We started with the target, an RNA-binding S1 domain protein from Actinomycetes, possibly just one domain of a longer chain. S1 domains are small beta barrels, best known for binding RNA.

The target sequence was: MPHQDGAHSAWDLFVAGHEVGDVLIAPVTKAVPVGVFVRLSKTIEGLVHQDSLSGAPDVGDLLRVRIDEIDRTRRRVRLSAS

The site we looked at lay mostly on strands, with some loop and a short helical stretch. Its greasy part came from V32, V34, F37 and L47, with P33 beside V34. Around that sat a lot of positive charge: K30, R39, R74, R76 and R78. The negative charges were fewer, mainly E45, D51 and D71, and H49 and Q50 added polar surface.

The binder was a minibinder of 85 residues, built from helices.

The starting binder sequence was: EEDEDSDDFRIDYLVDYLEDEARRGDEASVREIAAALEEFVDHSPSPATLRKVYSRIEDIARGNPQYAPILERLAELIKRKLDER

Predicted structure:
């Protein structure tokens, strides 16, 4: 992945600094039927599944989220509202 | 500023998620994720993104024939958007 070395570095930094079970404050960037995407870093978003949401957050809202899974193969993070 | 198109990342995320839920046999999740993808497709992402997603959706439908009606409908929407150029 040529010009995306910075994205790999951001992913490497994220996984070095976080683990499953960590709690973060993250802003909502997109609402979809299955939940909301939140910003975890400059280049990384995670999905907060709808089942863990108590309401319908808007884009820009800050959510308290817990890391449920870090998929290193796909470079994806799954979260739940905590 | 973000280094990648956020919609491309989100679409890729949702296709991965769709594949996992289809393999797991979770029909409710498959329907909800397909609906989310239809919304992104309706906003006409780039032709390159549409072609990639089309190919992946067809692969998922072949591996999970019980969901072919849902997935083929999504694939047909994507093809229509590609043809509308």
């Amino acid at each position: 992945m040529p010009h995306q070395d910075g994205a790999h570095s951001a992913w490497d930094l994220f996984v070095a600094g976080h683990e499953v079970g960590d709690v973060l404050i993250a802003p909502v960037t997109k609402a979809v039927p299955v939940g909301v995407f939140v910003r975890l870093s400059k280049t990384i978003e995670g999905l907060v599944h709808q089942d863990s949401l108590s309401g319908a957050p808007d884009v820009g809202d800050l959510l308290r989220v817990r890391i449920d899974e870090i998929d290193r193969t796909r470079r994806r993070v799954r979260l739940s509202a905590s | 500023e973000e280094d990648e198109d956020s919609d491309d990342f989100r679409i890729d995320y949702l296709v991965d998620y769709l594949e996992d839920e289809a393999r797991r046999g979770d029909e409710a999740s498959v329907r909800e994720i397909a609906a989310a993808l239809e919304e992104f497709v309706d906003h006409s992402p780039s032709p390159a993104t549409l072609r990639k997603v089309y190919s992946r959706i067809e692969d998922i439908a072949r591996g999970n024939p019980q969901y072919a009606p849902i997935l083929e409908r999504l694939a047909e929407l994507i093809k229509r958007k590609l043809d509308e150029r």

Two of its helices faced the target. On helix 1, Y13 lay over F37, L47, R76 and V77, Y17 covered L47 and H49, and R10 paired with E45. Acidic residues further along, D16, E19 and D20, met the target's arginines. On helix 2, I33 touched V34, A36 touched P33, and F40 covered K30 and V32. Everything that follows, structures and outcomes alike, was computed from predicted complexes and judged at the interface; nothing was measured. Each mutant was compared with the working design, meaning the best one so far.

The first mutant carried two swaps on helix 1, R10D and Y17R. The modeled complex suggested that, versus the working design, the pair loosened binding to the target severely. Before, R10 made a salt bridge with the target's E45, hydrogen-bonded to T29 and lay against K30 and F37, while Y17 covered L47 and H49 and hydrogen-bonded to H49. Afterward, neither new side chain could be placed with confidence. One likely factor was charge, since D10 would bring a negative group toward the negative E45, but the two swaps were not separated. The starting design stayed the working design.

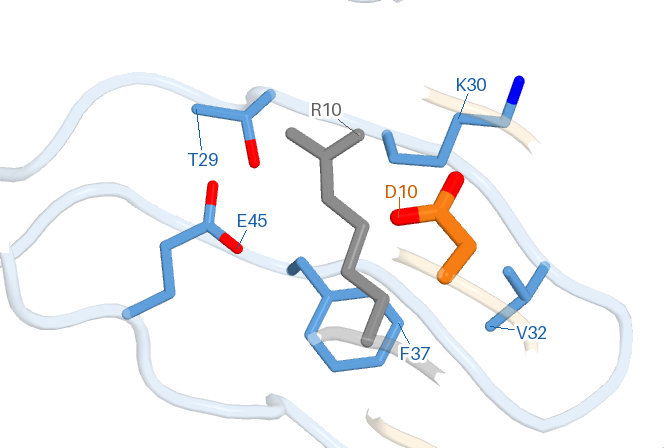
R10D on the binder, with the old side chain in gray, the new one in orange, and target residues T29, K30, V32, F37 and E45 in blue. Here and below, any dashes link polar atoms that lie close in one sampled model; a bond that most other predictions lack is treated as absent in the text.

Next came Y13F on helix 1 together with A28K on helix 2. Relative to the working design, this mutant was predicted to bind better. Y13 had rested on the target's F37, L47, R76 and V77, and its side chain had hydrogen-bonded to the backbone of V77. F13 gave up that bond, kept all four neighbors and also reached R78. K28, like A28 before it, had no steady contact. Elsewhere, D20 gained a salt bridge with R78 and R10 lost its hydrogen bond to T29. The ring at 13 seemed able to do its work without the hydroxyl, though we couldn't say which swap brought the predicted gain. Both were carried forward.

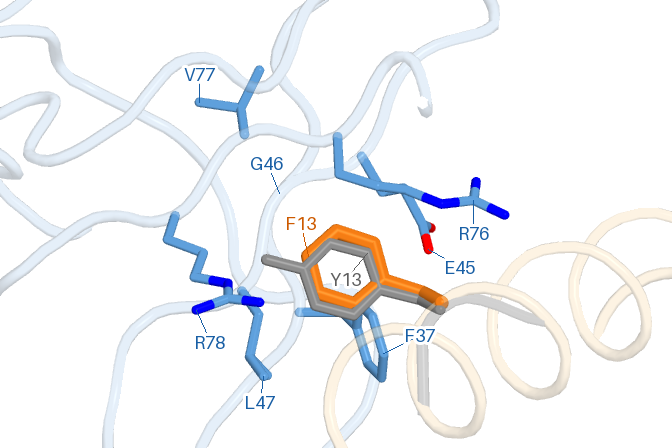
Y13F on the binder, beside target residues F37, E45, G46, L47, R76, V77 and R78.

Then S29D, at the beginning of helix 2. Predicted target affinity versus the working design was higher. S29 had made no steady contact with the target. D29 lay against the target's H49 and hydrogen-bonded to it, while Y17 lost its own hydrogen bond to that histidine. A35 also came to rest on P33. As the only swap, S29D could take the credit, and the likely reason was that a polar, acidic side chain suited the histidine. It joined the working design.

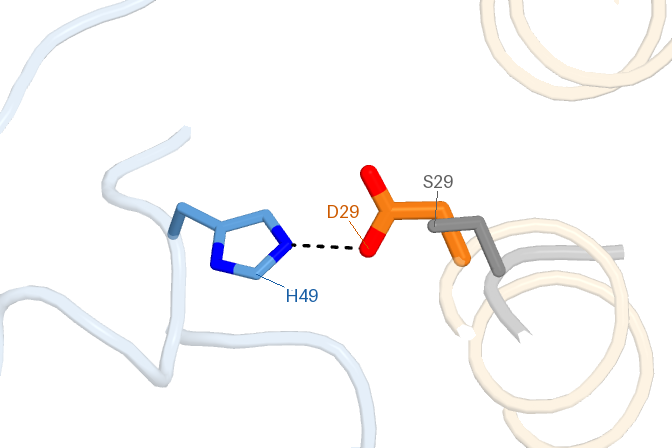
S29D on the binder, beside target residue H49.

The following change to the binder was Y17Q with D20E, both on helix 1. The predicted outcome for binding was a steep decline. In the working design, Y17 now covered L47 and R78, and D20 made a salt bridge with R74 while sitting close to the like-charged D71. Q17 kept only a faint touch on R78. E20 moved its salt bridge to R78 and sat near another acid, E69. D16 gained a salt bridge with R74 but lost its backbone hydrogen bond there, and E39 came away from P33. The lost aromatic cover on L47 probably hurt, though D20E could have contributed. Neither swap was kept.

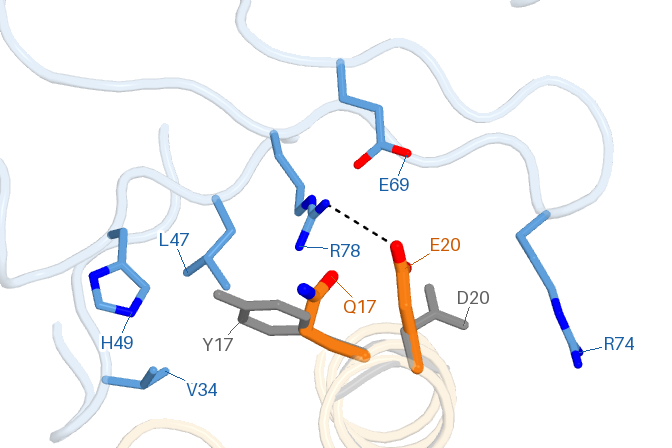
Y17Q and D20E on the binder, beside target residues V34, L47, H49, E69, R74 and R78.

We turned next to D16N on helix 1 and F40H on helix 2. The predicted binding verdict was strongly unfavorable. D16 had made a salt bridge with the target's R76, had lain against R74, and had hydrogen-bonded to R74 through its own backbone. N16 stayed against R74 but lost the other two contacts. F40 had covered K30 and V32, and H40 only grazed them. R10 regained its hydrogen bond to T29, which evidently did not make up the difference. Asparagine carries no charge to pair with R76, so that loss probably mattered, but the weaker cover from H40 could have mattered as much. The working design was unchanged.

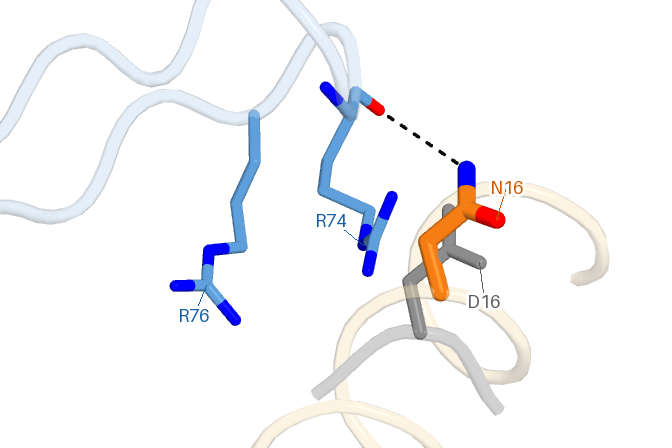
D16N on the binder, beside target residues R74 and R76.

After that came E39Q alone, on helix 2. Within the binder, this swap did not appreciably alter its predicted affinity for the target. E39 had rested on P33, and Q39 did the same. R24 moved close to the like-charged R78, with no visible penalty. E39 had no salt bridge to lose, which may be why removing its charge cost so little. The glutamate stayed.

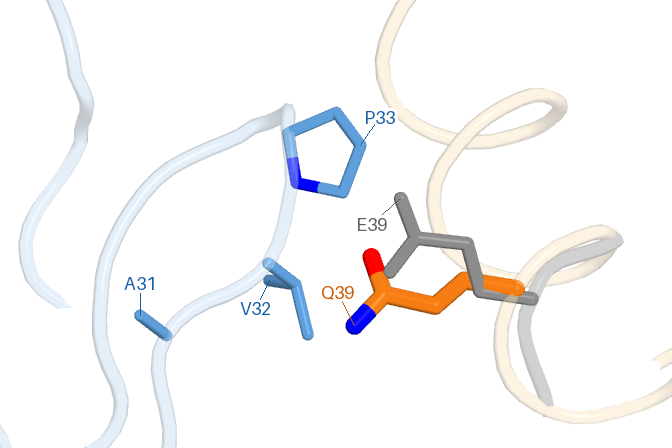
E39Q on the binder, beside target residues A31, V32 and P33.

Then E32L and H43E, both on helix 2. The modeled complex suggested that, versus the working design, the pair tightened binding to the target. E32 had lain against V34, and L32 held that contact and added Q50. H43 had made no steady contact, while E43 formed a salt bridge with K30. Both changes fit simple chemistry, a greasy side chain beside a valine and an acid beside a lysine, but they arrived together and the predicted gain could not be divided. Both entered the working design.

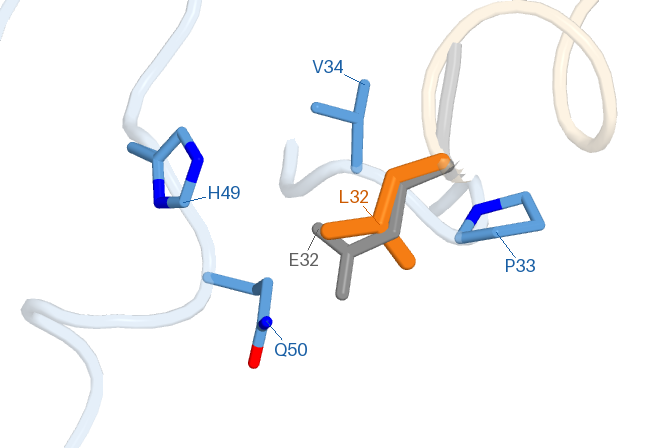
E32L on the binder, beside target residues P33, V34, H49 and Q50.

On that background, the next mutant carried Y17F and E39Q. Relative to the working design, it was predicted to bind about the same. Y17 had covered L47 and R78, and F17 covered both and H49 as well. E39 had rested on P33, whereas the side chain of Q39 hydrogen-bonded to the backbone of A31 and lay on V32. D16 lost its backbone hydrogen bond to R74. The aromatic ring at 17 was kept, which probably explains why dropping the hydroxyl did little. Nothing was carried forward.

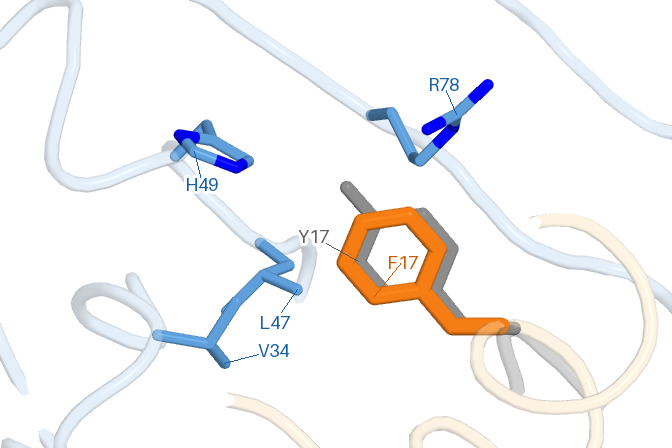
Y17F on the binder, beside target residues V34, L47, H49 and R78.

I33T on helix 2 was then combined with K79Q on helix 4. Predicted target affinity versus the working design was lower. I33 had sat firmly on the target's V34, and T33 made only a light touch. Position 79 had no steady contact before or after, and F13 lost its contact with R78. Threonine is smaller and more polar than isoleucine, a plausible reason for the weaker hold on V34. The working design stood.

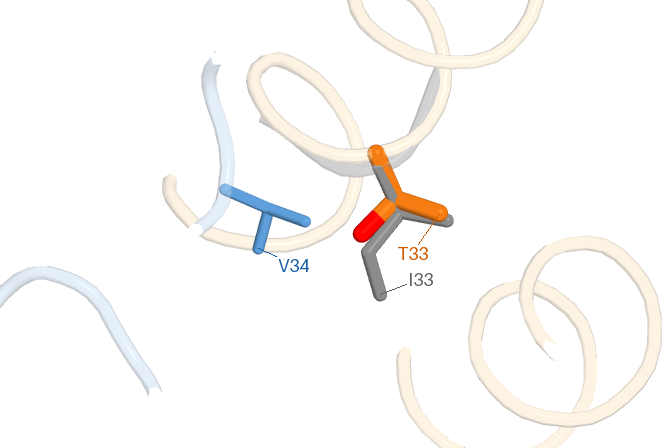
I33T on the binder, beside target residue V34.

The next change was F9G with Y17F, both on helix 1. The predicted outcome for binding was essentially no change. F9 had lain against E45, and G9, with no side chain to offer, just brushed R76. F17 again covered L47, H49 and R78, and F13 picked up G46. A greasy ring beside a charged glutamate was perhaps not earning much, so its loss was tolerated. The working design kept F9 and Y17.

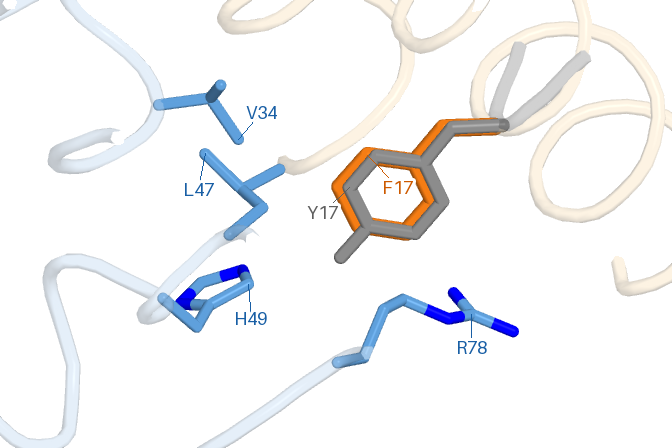
Y17F on the binder, beside target residues V34, L47, H49 and R78.

A36G followed by itself, in the middle of helix 2. The predicted binding verdict was neutral. A36 had rested on V32, and G36 had only a slight contact with P33, while Y17 gained V34. Alanine's side chain is a single methyl group, so there was little to lose. A36 stayed.

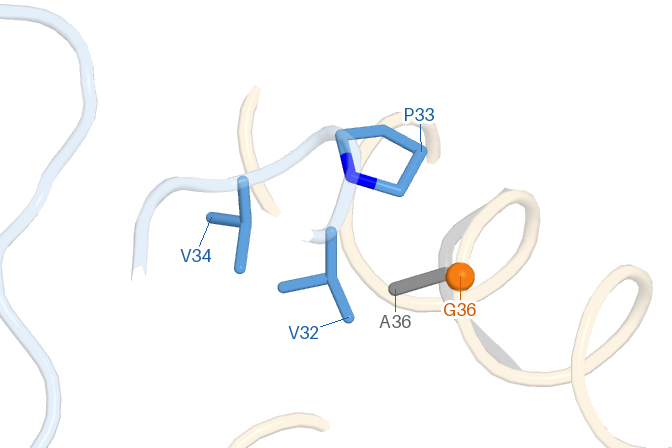
A36G on the binder, beside target residues V32, P33 and V34.

Then A36G was paired with I33T. The two swaps together decreased the binder's predicted affinity for the target. The contacts at 36 changed just as they had with A36G alone, and Y17 again reached V34. T33 once more only skimmed V34, where I33 had sat firmly, and F13 lost R78. Since A36G by itself had been neutral, the decline pointed to I33T, consistent with a smaller, more polar side chain gripping V34 less well. Neither swap was adopted.

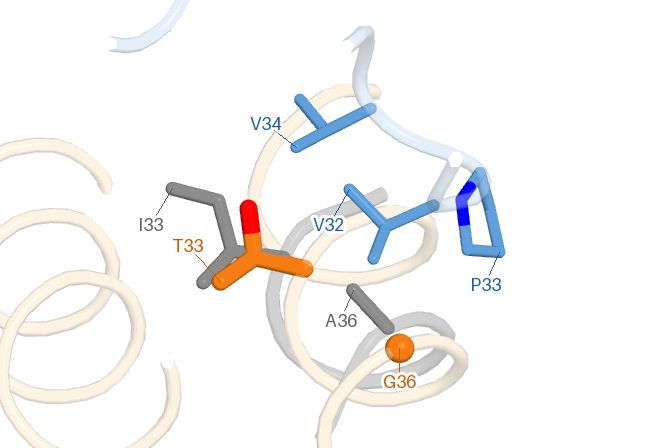
A36G and I33T on the binder, beside target residues V32, P33 and V34.

E39Q came up again, now alone on the newer background. The modeled complex suggested that, versus the working design, it did not noticeably change binding to the target. Q39 left P33, lay on V32 and hydrogen-bonded to the backbone of A31. One set of contacts seemed to have replaced another of similar worth, and the glutamate remained.

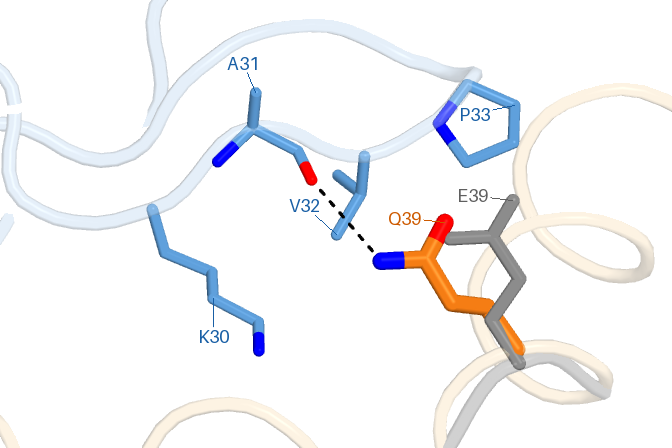
E39Q on the binder, beside target residues K30, A31, V32 and P33.

The next mutant joined A36G to P45E, the latter in a loop. Relative to the working design, its predicted binding was about the same. G36 again traded V32 for a slight touch on P33, and Y17 again met V34. Position 45 made no steady contact either way. E43 lost its salt bridge with K30, and the contacts don't explain why that cost nothing visible. The working design was left alone.

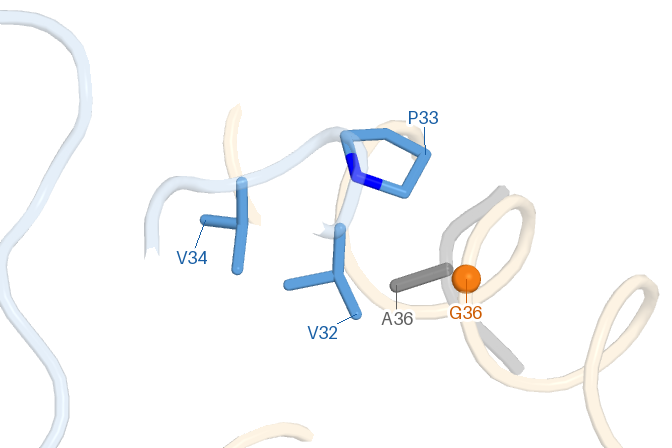
A36G on the binder, beside target residues V32, P33 and V34.

E21A, on helix 1, was next. Predicted target affinity versus the working design was similar. E21 had only grazed R78, and A21 had no steady contact, while D20 gained a salt bridge with R78. That nearby acid may have covered for the lost one. E21 was retained.

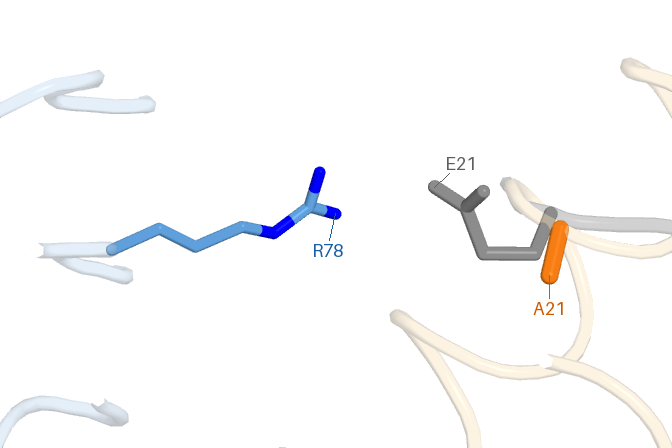
E21A on the binder, beside target residue R78.

Then D12E on helix 1 was made with R62K on helix 3. The predicted outcome for binding was no real change. D12 had scarcely met R76, whereas the longer E12 formed a salt bridge with it. Position 62 had no steady contact before or after. R76 already had a partner in D16, so a second acid may have added little. The working design did not change.

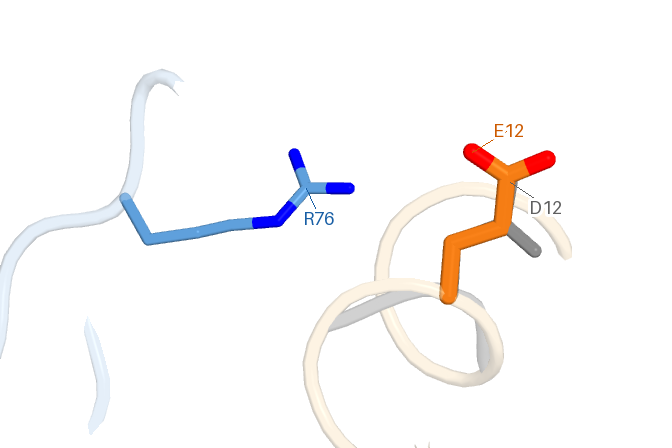
D12E on the binder, beside target residue R76.

That left the mutant with Y13F, A28K, S29D, E32L and H43E as the best overall, predicted to bind far better than the starting design. In its final model, K28 also made a salt bridge with the target's D51.

The final binder sequence was: EEDEDSDDFRIDFLVDYLEDEARRGDEKDVRLIAAALEEFVDESPSPATLRKVYSRIEDIARGNPQYAPILERLAELIKRKLDER

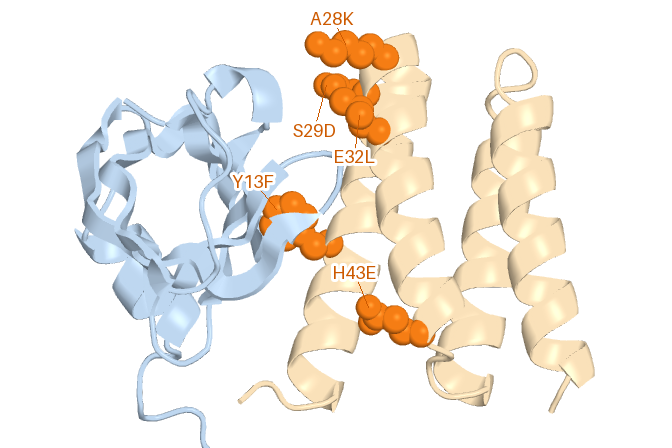
The whole final complex, with the target in pale blue, the binder in pale orange, and the side chains that differ from the start as orange spheres.

So what did this target want from a binder? The predictions favored an aromatic residue at binder position 13, over F37, L47, R76 and V77, and phenylalanine served there without a hydroxyl. They also favored an aromatic at 17, over L47 and R78: phenylalanine held level with tyrosine, while the mutants with glutamine or arginine there fell far behind, each alongside a second swap. At 33, they favored a bulky greasy side chain such as isoleucine against V34, and threonine was best avoided.

Aspartate at 29, beside H49, was the clearest single predicted gain. Leucine at 32, near V34 and Q50, and glutamate at 43, near K30, came as a pair that was predicted to help, so their shares remain unknown. The same doubt covers lysine at 28.

For charge, the models favored acids facing R74, R76 and R78, and a base facing E45. Keeping D16, F40 and R10 looked prudent, since the mutants that changed them were predicted to decline sharply, though never with one swap alone. Positions 12, 21, 36 and 39 looked tolerant of the swaps we saw, and 9 probably did too. An added contact there, even a salt bridge, did not by itself bring tighter predicted binding.